# Shaping a minibinder against a cro/C1-type helix-turn-helix protein

A surface that mixes exposed hydrophobic side chains with charges of both signs poses a chemical problem: a binder must cover the former without leaving the latter short of water or partners. The site considered here, on an HTH cro/C1-type domain-containing protein from Actinomycetes, is such a surface. All structures and outcomes below are computed, so every effect on binding is a prediction rather than a measurement.

The target sequence is: MQNNHINRRKAFGARLRALRTTAGLTQERLAERAGFDRSFYVEVEHGKHSLLLDRVFDLADALDVDIVELFSSPEHN

The starting minibinder, of 86 residues, is: SRARAAQTLQNFRKFAADSIKDVKERIKKGLSPSPDRPLAPGETPEDVLEQHIKTAPKIDPILAKKLLKRVKEDEAAAKKTGKPPQ

In silico complex, binder last:
């Protein structure tokens, strides 16, 4: 059982959701901007799929954030 | 801060390792490398895996450079104000 791997996927998804909601975007609108299938994007946000690494650039561009934001931890640990 | 930058870079490195492992597992099961990426004409799953493995070292220095720039800017701002960088 790879609980740490799953937890890291969920943490990335949660960070992605936080950035998306801060930008005022729905899952559908962000997926459309980033060129993602909506169902696949929702599963990424829930930690159910990993991404090919090139896709992080598409997300950062669609969110209008620096890619470092996708991997930043919250200040509260 | 330098500690926060180091953690961010490590977060990327762990994410990249996990993603490469996931692609390997999907190929082992006879699946496409990713649900979001159909194979191009003439492309093998192994071609996609190789490209994916090569992408991590391309992204790592971009992140490292951006994070270093932030650290230097924070340190310069702290010098001007006398407050510790964040």
């Amino acid at each position: 059982m790879q609980n740490n791997h799953i937890n890291r996927r969920k943490a990335f998804g949660a960070r992605l959701r936080a950035l998306r909601t801060t930008a005022g975007l729905t899952q559908e609108r962000l997926a459309e901007r980033a060129g993602f299938d909506r169902s696949f994007y929702v599963e990424v946000e829930h930690g159910k799929h990993s991404l090919l690494l090139d896709r992080v650039f598409d997300l950062a561009d669609a969110l209008d954030v620096d890619i470092v934001e996708l991997f930043s931890s919250p200040e509260h640990n | 801060s330098r500690a926060r930058a180091a953690q961010t870079l490590q977060n990327f490195r762990k994410f990249a390792a996990d993603s490469i492992k996931d692609v390997k597992e999907r190929i082992k099961k006879g699946l496409s490398p990713s649900p979001d990426r159909p194979l191009a004409p003439g492309e093998t799953p192994e071609d996609v895996l190789e490209q994916h493995i090569k992408t991590a070292p391309k992204i790592d220095p971009i992140l490292a450079k951006k994070l270093l720039k932030r650290v230097k800017e924070d340190e310069a701002a702290a010098k001007k104000t006398g407050k510790p960088p964040q």

Two binder helices cover a hydrophobic patch that includes target Leu51, Leu53, Val68 and Phe71. The first helix also meets a basic edge at target Arg8 and Arg9, and the second an acidic edge at target Asp66 and Glu69. The loop between them reaches target Phe40 and Arg55. Each candidate is made from the best design so far, and its mutations are carried forward only if it improves on that design.

## The connecting loop and the rim

With Asn11Gln + Asp36Ser + Ala56Phe + Ile59Gln introduced, predicted affinity falls. Binder Gln11 loses the hydrogen bonds that asparagine makes to target Ser73 and the Phe71 backbone. In the loop, Ser36 stays against target Phe40 but cannot form the salt bridge to Arg55. On the second helix, Gln59 leaves target Leu53, which Phe56 only grazes. Any of these losses could contribute.

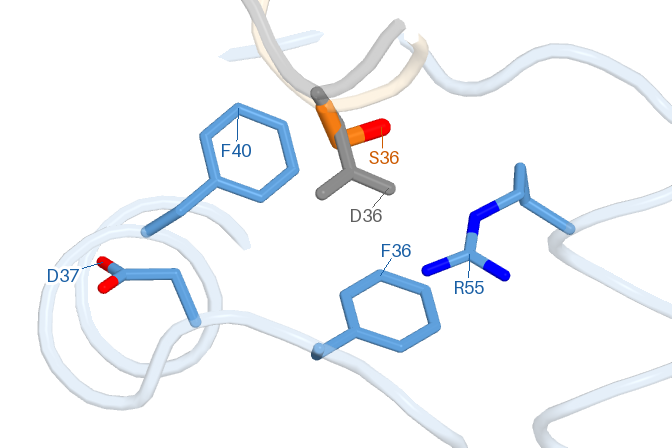
Asp36Ser near target Phe40 and Arg55, with the old side chain gray, the new one orange and target residues blue. These views use one predicted model apiece and draw its polar contacts as dashes; only those that persist from model to model count as bonds in the text.

The next candidate carries Ala56Arg, and its modelled affinity is maintained. Arginine, like alanine, only brushes target Leu53, suggesting that this second-helix position contributes little. Alanine stays.

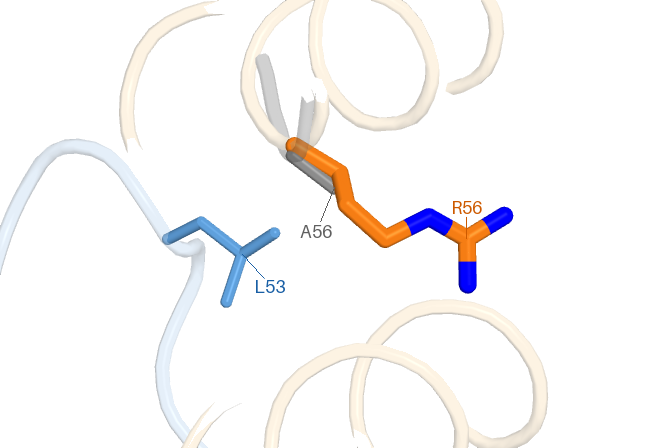
Ala56Arg beside target Leu53.

By the model's reckoning, Lys14Gln + Ser32Asn makes a stronger binder, and both mutations are kept. On the first helix, glutamine lies against target Arg8 as lysine does, but without a positive charge. Loop position 32 has no lasting target contact in either form. Relief of charge repulsion is the likeliest explanation, although the two mutations are not separated.

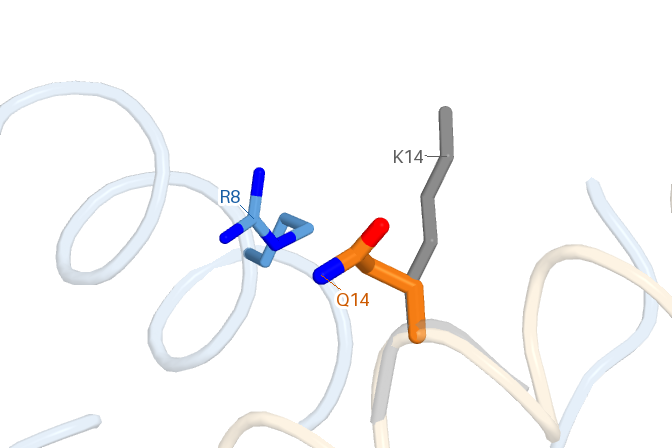
Lys14Gln beside target Arg8.

In the Gln86Asn candidate, binding is expected to be about as strong as in the best design so far. Shortening the binder's terminal residue removes only a glancing contact with target Glu75, and the mutation is not adopted.

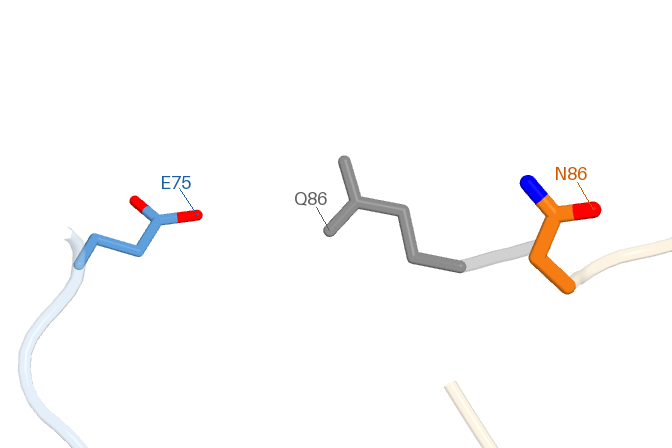
Gln86Asn near target Glu75.

With Thr8Ile + Asp36Ile, computed affinity falls sharply. On the first helix, Ile8 extends threonine's contact with target Phe71 to Val68 and Ser72. Binder Ile36 still rests on target Phe40 but gives up the salt bridge to Arg55, and binder Arg37 and Leu63 lose contact with target Leu52 and Phe71, respectively. Replacing an arginine's charged partner with a hydrocarbon is plausibly costly.

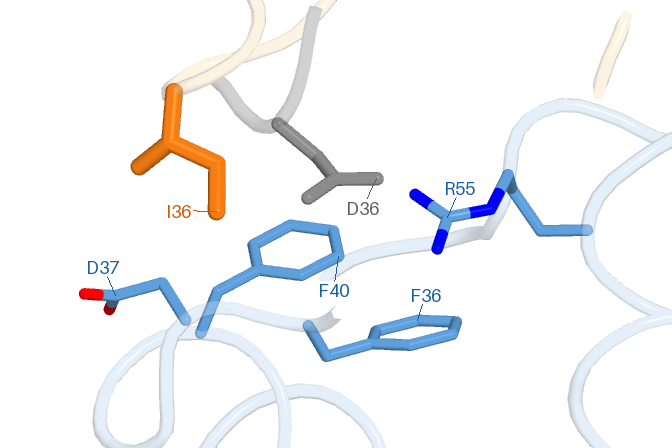
Asp36Ile among target Phe36, Asp37, Phe40 and Arg55.

For Ser34Gly + Asp36Glu + Leu63Phe + Leu67Ser, predicted affinity worsens greatly. Binder Glu36 keeps the negative charge, yet loses the bridge to target Arg55 and sits near the like charge of target Asp37, so length appears to matter too. Binder Gly34 and Ser67 largely let go of target Leu52 and Val68, respectively, while Phe63 retains leucine's partners. The cost cannot be assigned to one mutation.

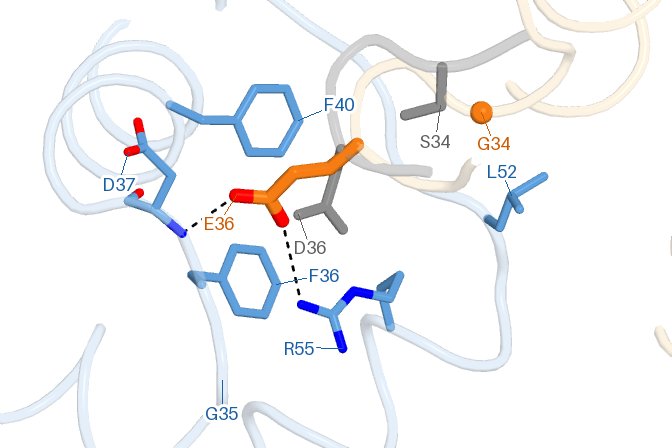
Asp36Glu and Ser34Gly with target Asp37, Phe40, Leu52 and Arg55.

## The hydrophobic patch

The model rates His52Asn a stronger binder than the best design so far, and it is carried forward. Both side chains, on the second helix, lie against target Leu52 and Leu53 and hydrogen-bond to the Leu53 backbone. Nearby, binder Ser19 gains contact with target Leu53, and binder Val48 takes over from Arg37 against target Leu52. The smaller amide may let the helices settle closer while preserving the hydrogen bond.

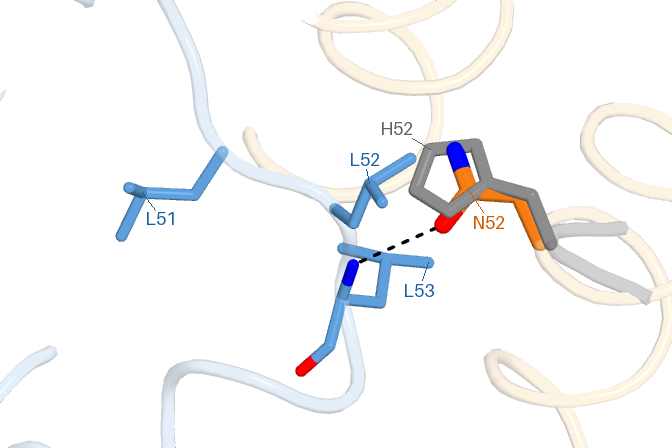
His52Asn against target Leu51, Leu52 and Leu53.

In the Leu67Tyr candidate, the modelled association is weaker. Leucine at this second-helix position covers target Val68, whereas tyrosine finds no stable partner. Binder Leu63 also loses target Phe71, and binder Arg70 its salt bridge to target Glu69, despite new contacts earlier in the helix. The large ring probably shifts how the helix sits.

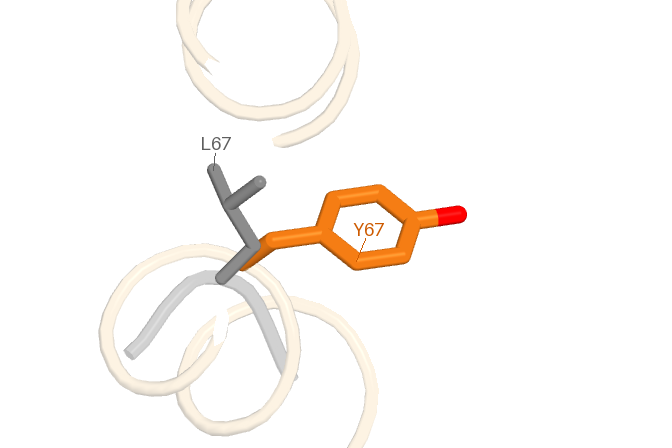
Leu67Tyr, with the old binder laid onto the new pose and no target residue near enough to draw.

With Thr8Ile alone, predicted affinity holds steady, and threonine stays. Isoleucine again reaches target Val68 and Ser72 as well as Phe71, without evident benefit. This points to Asp36Ile as the source of the earlier pair's large loss, although the background now differs at binder position 52.

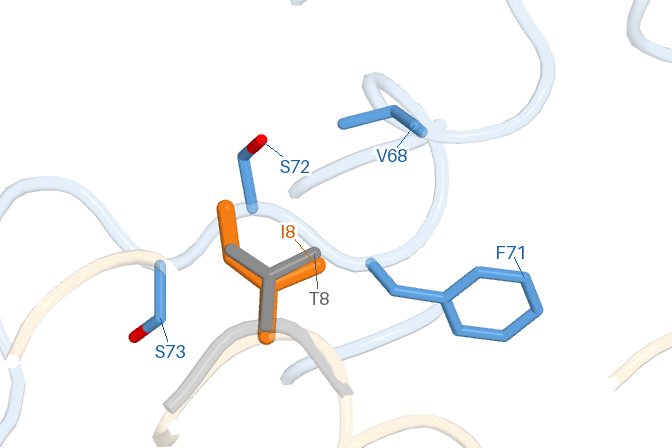
Thr8Ile beside target Val68, Phe71 and Ser72.

The next candidate combines Phe12Met + Ile59Tyr, and computed affinity worsens. Binder Met12 adds contact with target Val68, while Tyr59 reaches target Ile67 and Phe71 and hydrogen-bonds to the Leu53 backbone. However, binder Asn11, Phe15 and Leu63 lose their respective contacts with target Ser73, Leu51 and Ile67. The new side chains may gain their contacts by displacing well-placed neighbors.

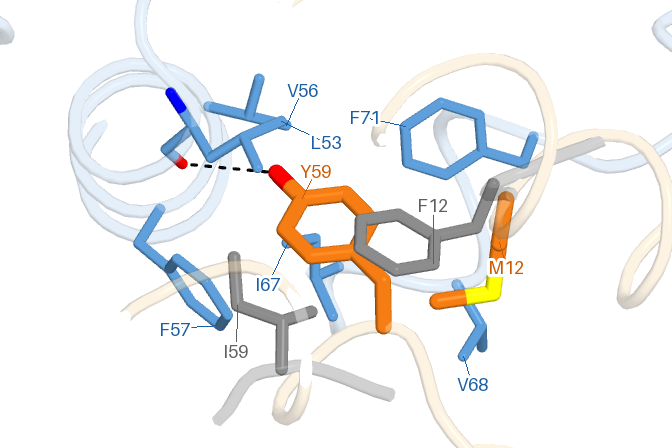
Ile59Tyr and Phe12Met with target Leu53, Phe57, Ile67, Val68 and Phe71.

By the model's estimate, Leu63Phe alone makes a weaker binder. On the second helix, phenylalanine touches target Ile67, Val68 and Phe71 just as leucine does, so the contacts do not explain the loss. A rigid ring may simply fit this space less well.

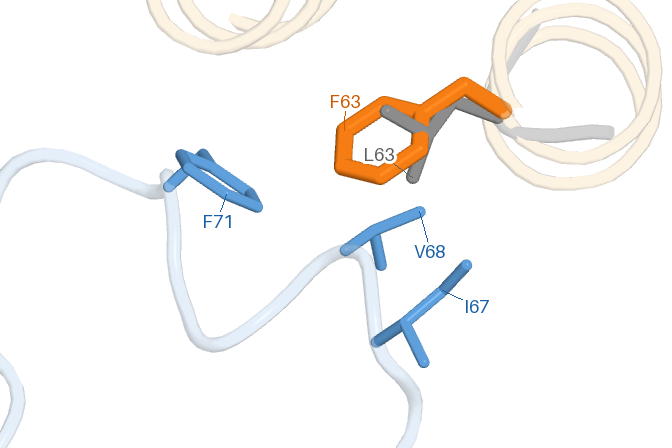
Leu63Phe against target Ile67, Val68 and Phe71.

## The acidic edge

In the Lys66Val candidate, predicted binding is about as strong as in the best design so far. Valine keeps the second helix in contact with target Val68 but forfeits lysine's salt bridge to target Asp66. That bridge seems dispensable, as is common for ion pairs exposed to water. The mutation is not retained.

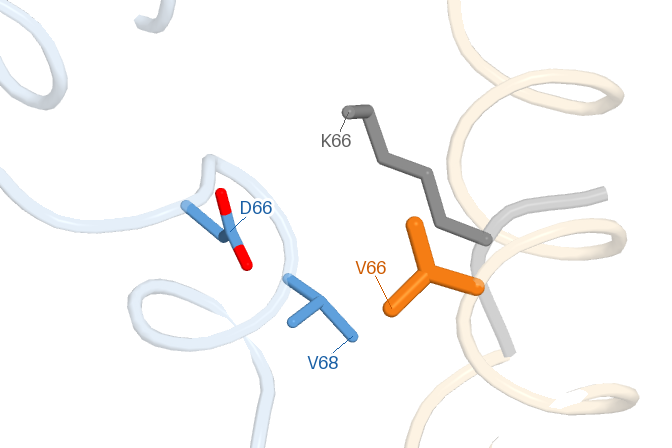
Lys66Val beside target Asp66 and Val68.

With Thr8Ile + Asp60Ala + Pro61Ala + Lys66Ser introduced, modelled affinity rises, and all four are kept. Binder Ile8 makes its wider contacts, and Ser66 replaces the salt bridge to target Asp66 with a hydrogen bond. Binder Asp18 switches its own bridge from target Arg8 to Arg9. Binder positions 60 and 61 have no persistent target contact, but alanine favors a helix more than aspartate or proline does and may steady the second helix. No single mutation can be credited.

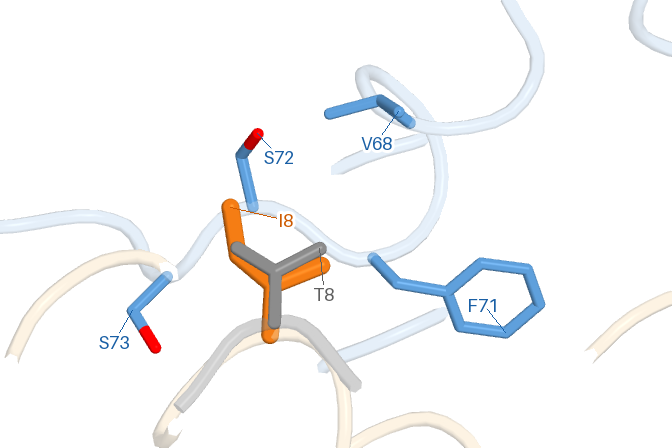
Thr8Ile with target Val68, Phe71, Ser72 and Ser73.

## The contacts around target Leu53 and Phe71

For Arg4Asp + Phe12Met + Phe15Trp + Leu63Glu, expected affinity worsens greatly. On the first helix, position 4 is now clear of the target in either form, Met12 stays on target Phe71, and Trp15 keeps phenylalanine's hydrophobic partners while losing target Arg8. Binder Glu63 loses target Ile67 and places a charge against Val68 and Phe71. Stripping water from that carboxylate is a plausible penalty, though it is not isolated.

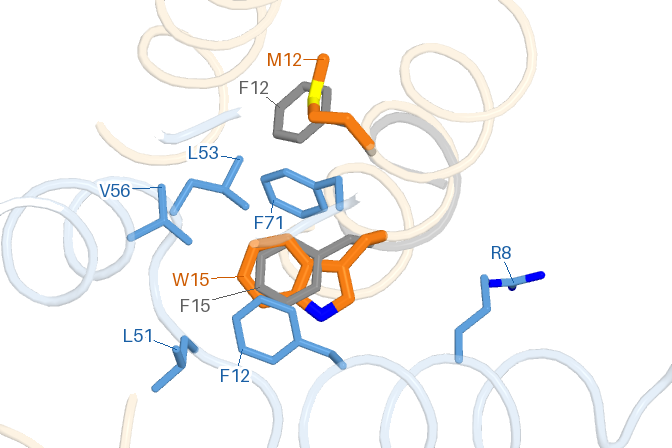
Phe15Trp and Phe12Met with target Phe12, Leu51, Leu53, Val56 and Phe71.

The model judges Phe15Trp + Leu63Val about as good a binder as the best design so far, which stays in place. Tryptophan again covers the hydrophobic patch, while the shorter valine retains only target Val68. Unless their effects cancel, both are tolerated, which makes tryptophan an unlikely sole cause of the preceding loss.

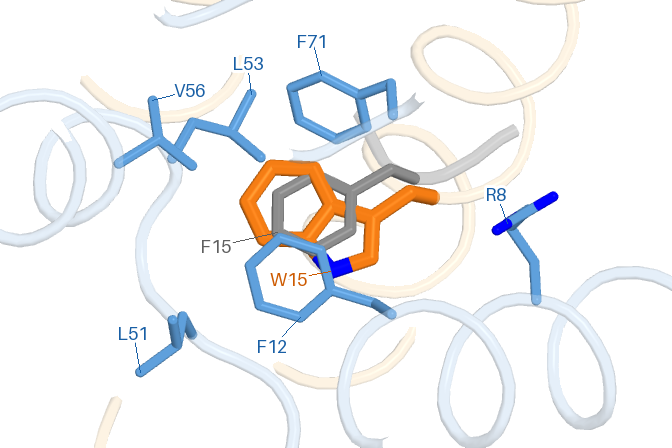
Phe15Trp among target Arg8, Phe12, Leu51, Leu53, Val56 and Phe71.

In the Asn52His reversion, computed binding is weaker. Histidine keeps the hydrogen bond to the target Leu53 backbone, but binder Val48 comes away from target Leu52. This mirrors the forward mutation and supports the inference that asparagine allows better packing around it.

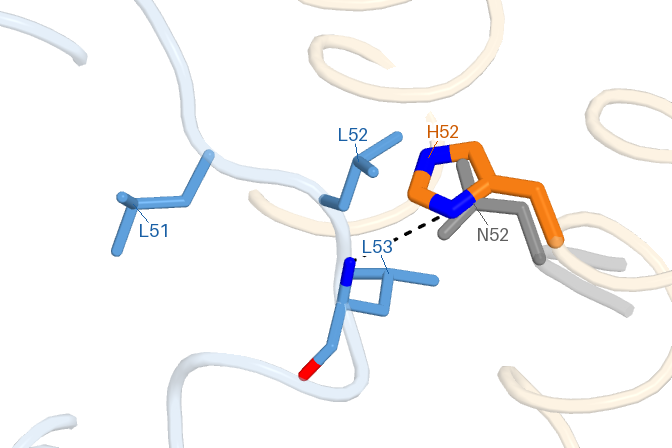
Asn52His against target Leu51, Leu52 and Leu53.

With the Ile8Thr reversion, predicted affinity holds steady. Threonine keeps target Phe71 but loses Val68 and Ser72, and binder Ser66 loses its hydrogen bond to target Asp66. Isoleucine remains in the design, but the gain that accompanies its adoption probably lies among Asp60Ala, Pro61Ala and Lys66Ser.

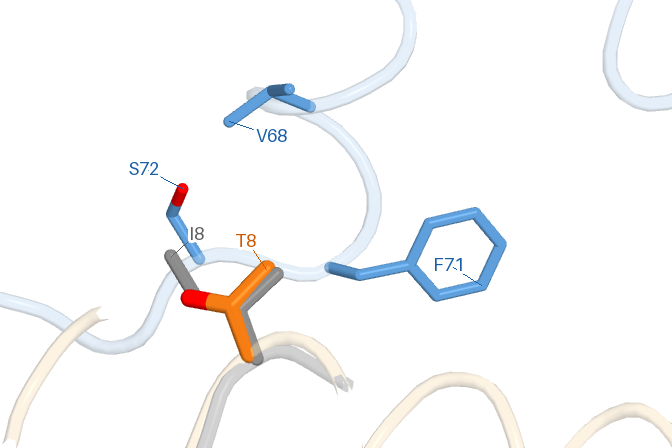
Ile8Thr beside target Val68, Phe71 and Ser72.

For Phe12Ala + Gln14Arg + Phe15Trp + Arg70Met, modelled affinity worsens. Binder Arg14 returns a positive charge to the side of target Arg8, which Trp15 no longer touches. Binder Ala12 offers target Phe71 less surface, and Met70 keeps target Val68 but loses the salt bridges to Asp66 and Glu69. The result fits charge repulsion at position 14 without singling it out.

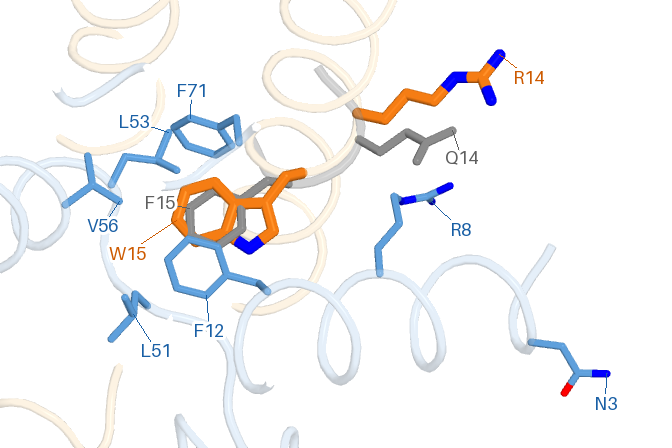
Phe15Trp and Gln14Arg with target Arg8, Phe12, Leu51, Leu53 and Phe71.

## The interface as a whole

The best design overall carries Thr8Ile + Lys14Gln + Ser32Asn + His52Asn + Asp60Ala + Pro61Ala + Lys66Ser. It is predicted to bind far better than the starting design, and its interface is modelled with confidence.

Its sequence is: SRARAAQILQNFRQFAADSIKDVKERIKKGLNPSPDRPLAPGETPEDVLEQNIKTAPKIAAILAKSLLKRVKEDEAAAKKTGKPPQ

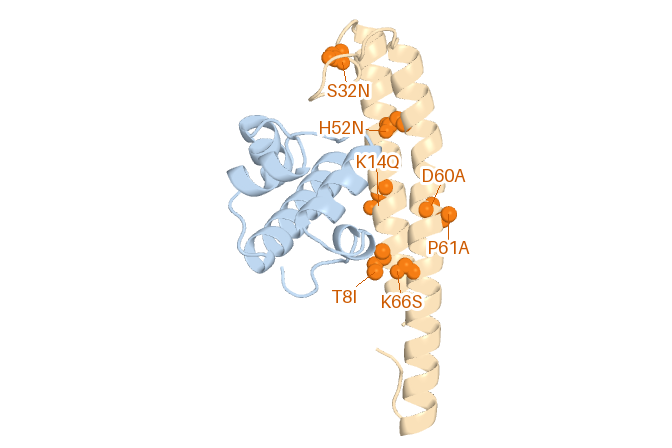
The final complex, with the target pale blue, the binder pale orange and side chains that differ from the start as orange spheres.

The predictions favor a nonpolar center of binder Phe12, Phe15, Ile59, Leu63 and Leu67 over the patch around target Leu53, Val68 and Phe71. An aromatic ring suits binder position 15, whereas positions 59, 63 and 67 do best with aliphatic side chains: every candidate with an aromatic or polar residue at one of these three fares worse, though often alongside other mutations.

Around that center, the predictions favor binder Asn52 against the target Leu53 backbone, Asp36 paired with target Arg55 and, less certainly, a neutral residue at position 14 beside target Arg8. Binder Asp18 and Asp22 complement the basic edge and Arg70 the acidic one, though none is tested alone. Alanines at binder positions 60 and 61 may help, while positions 8, 56, 66 and 86 tolerate change. The changes to avoid, on these predictions, are those that break the loop's salt bridge, bring like charges together, bury a charge in the patch, or add bulk at the expense of neighboring contacts.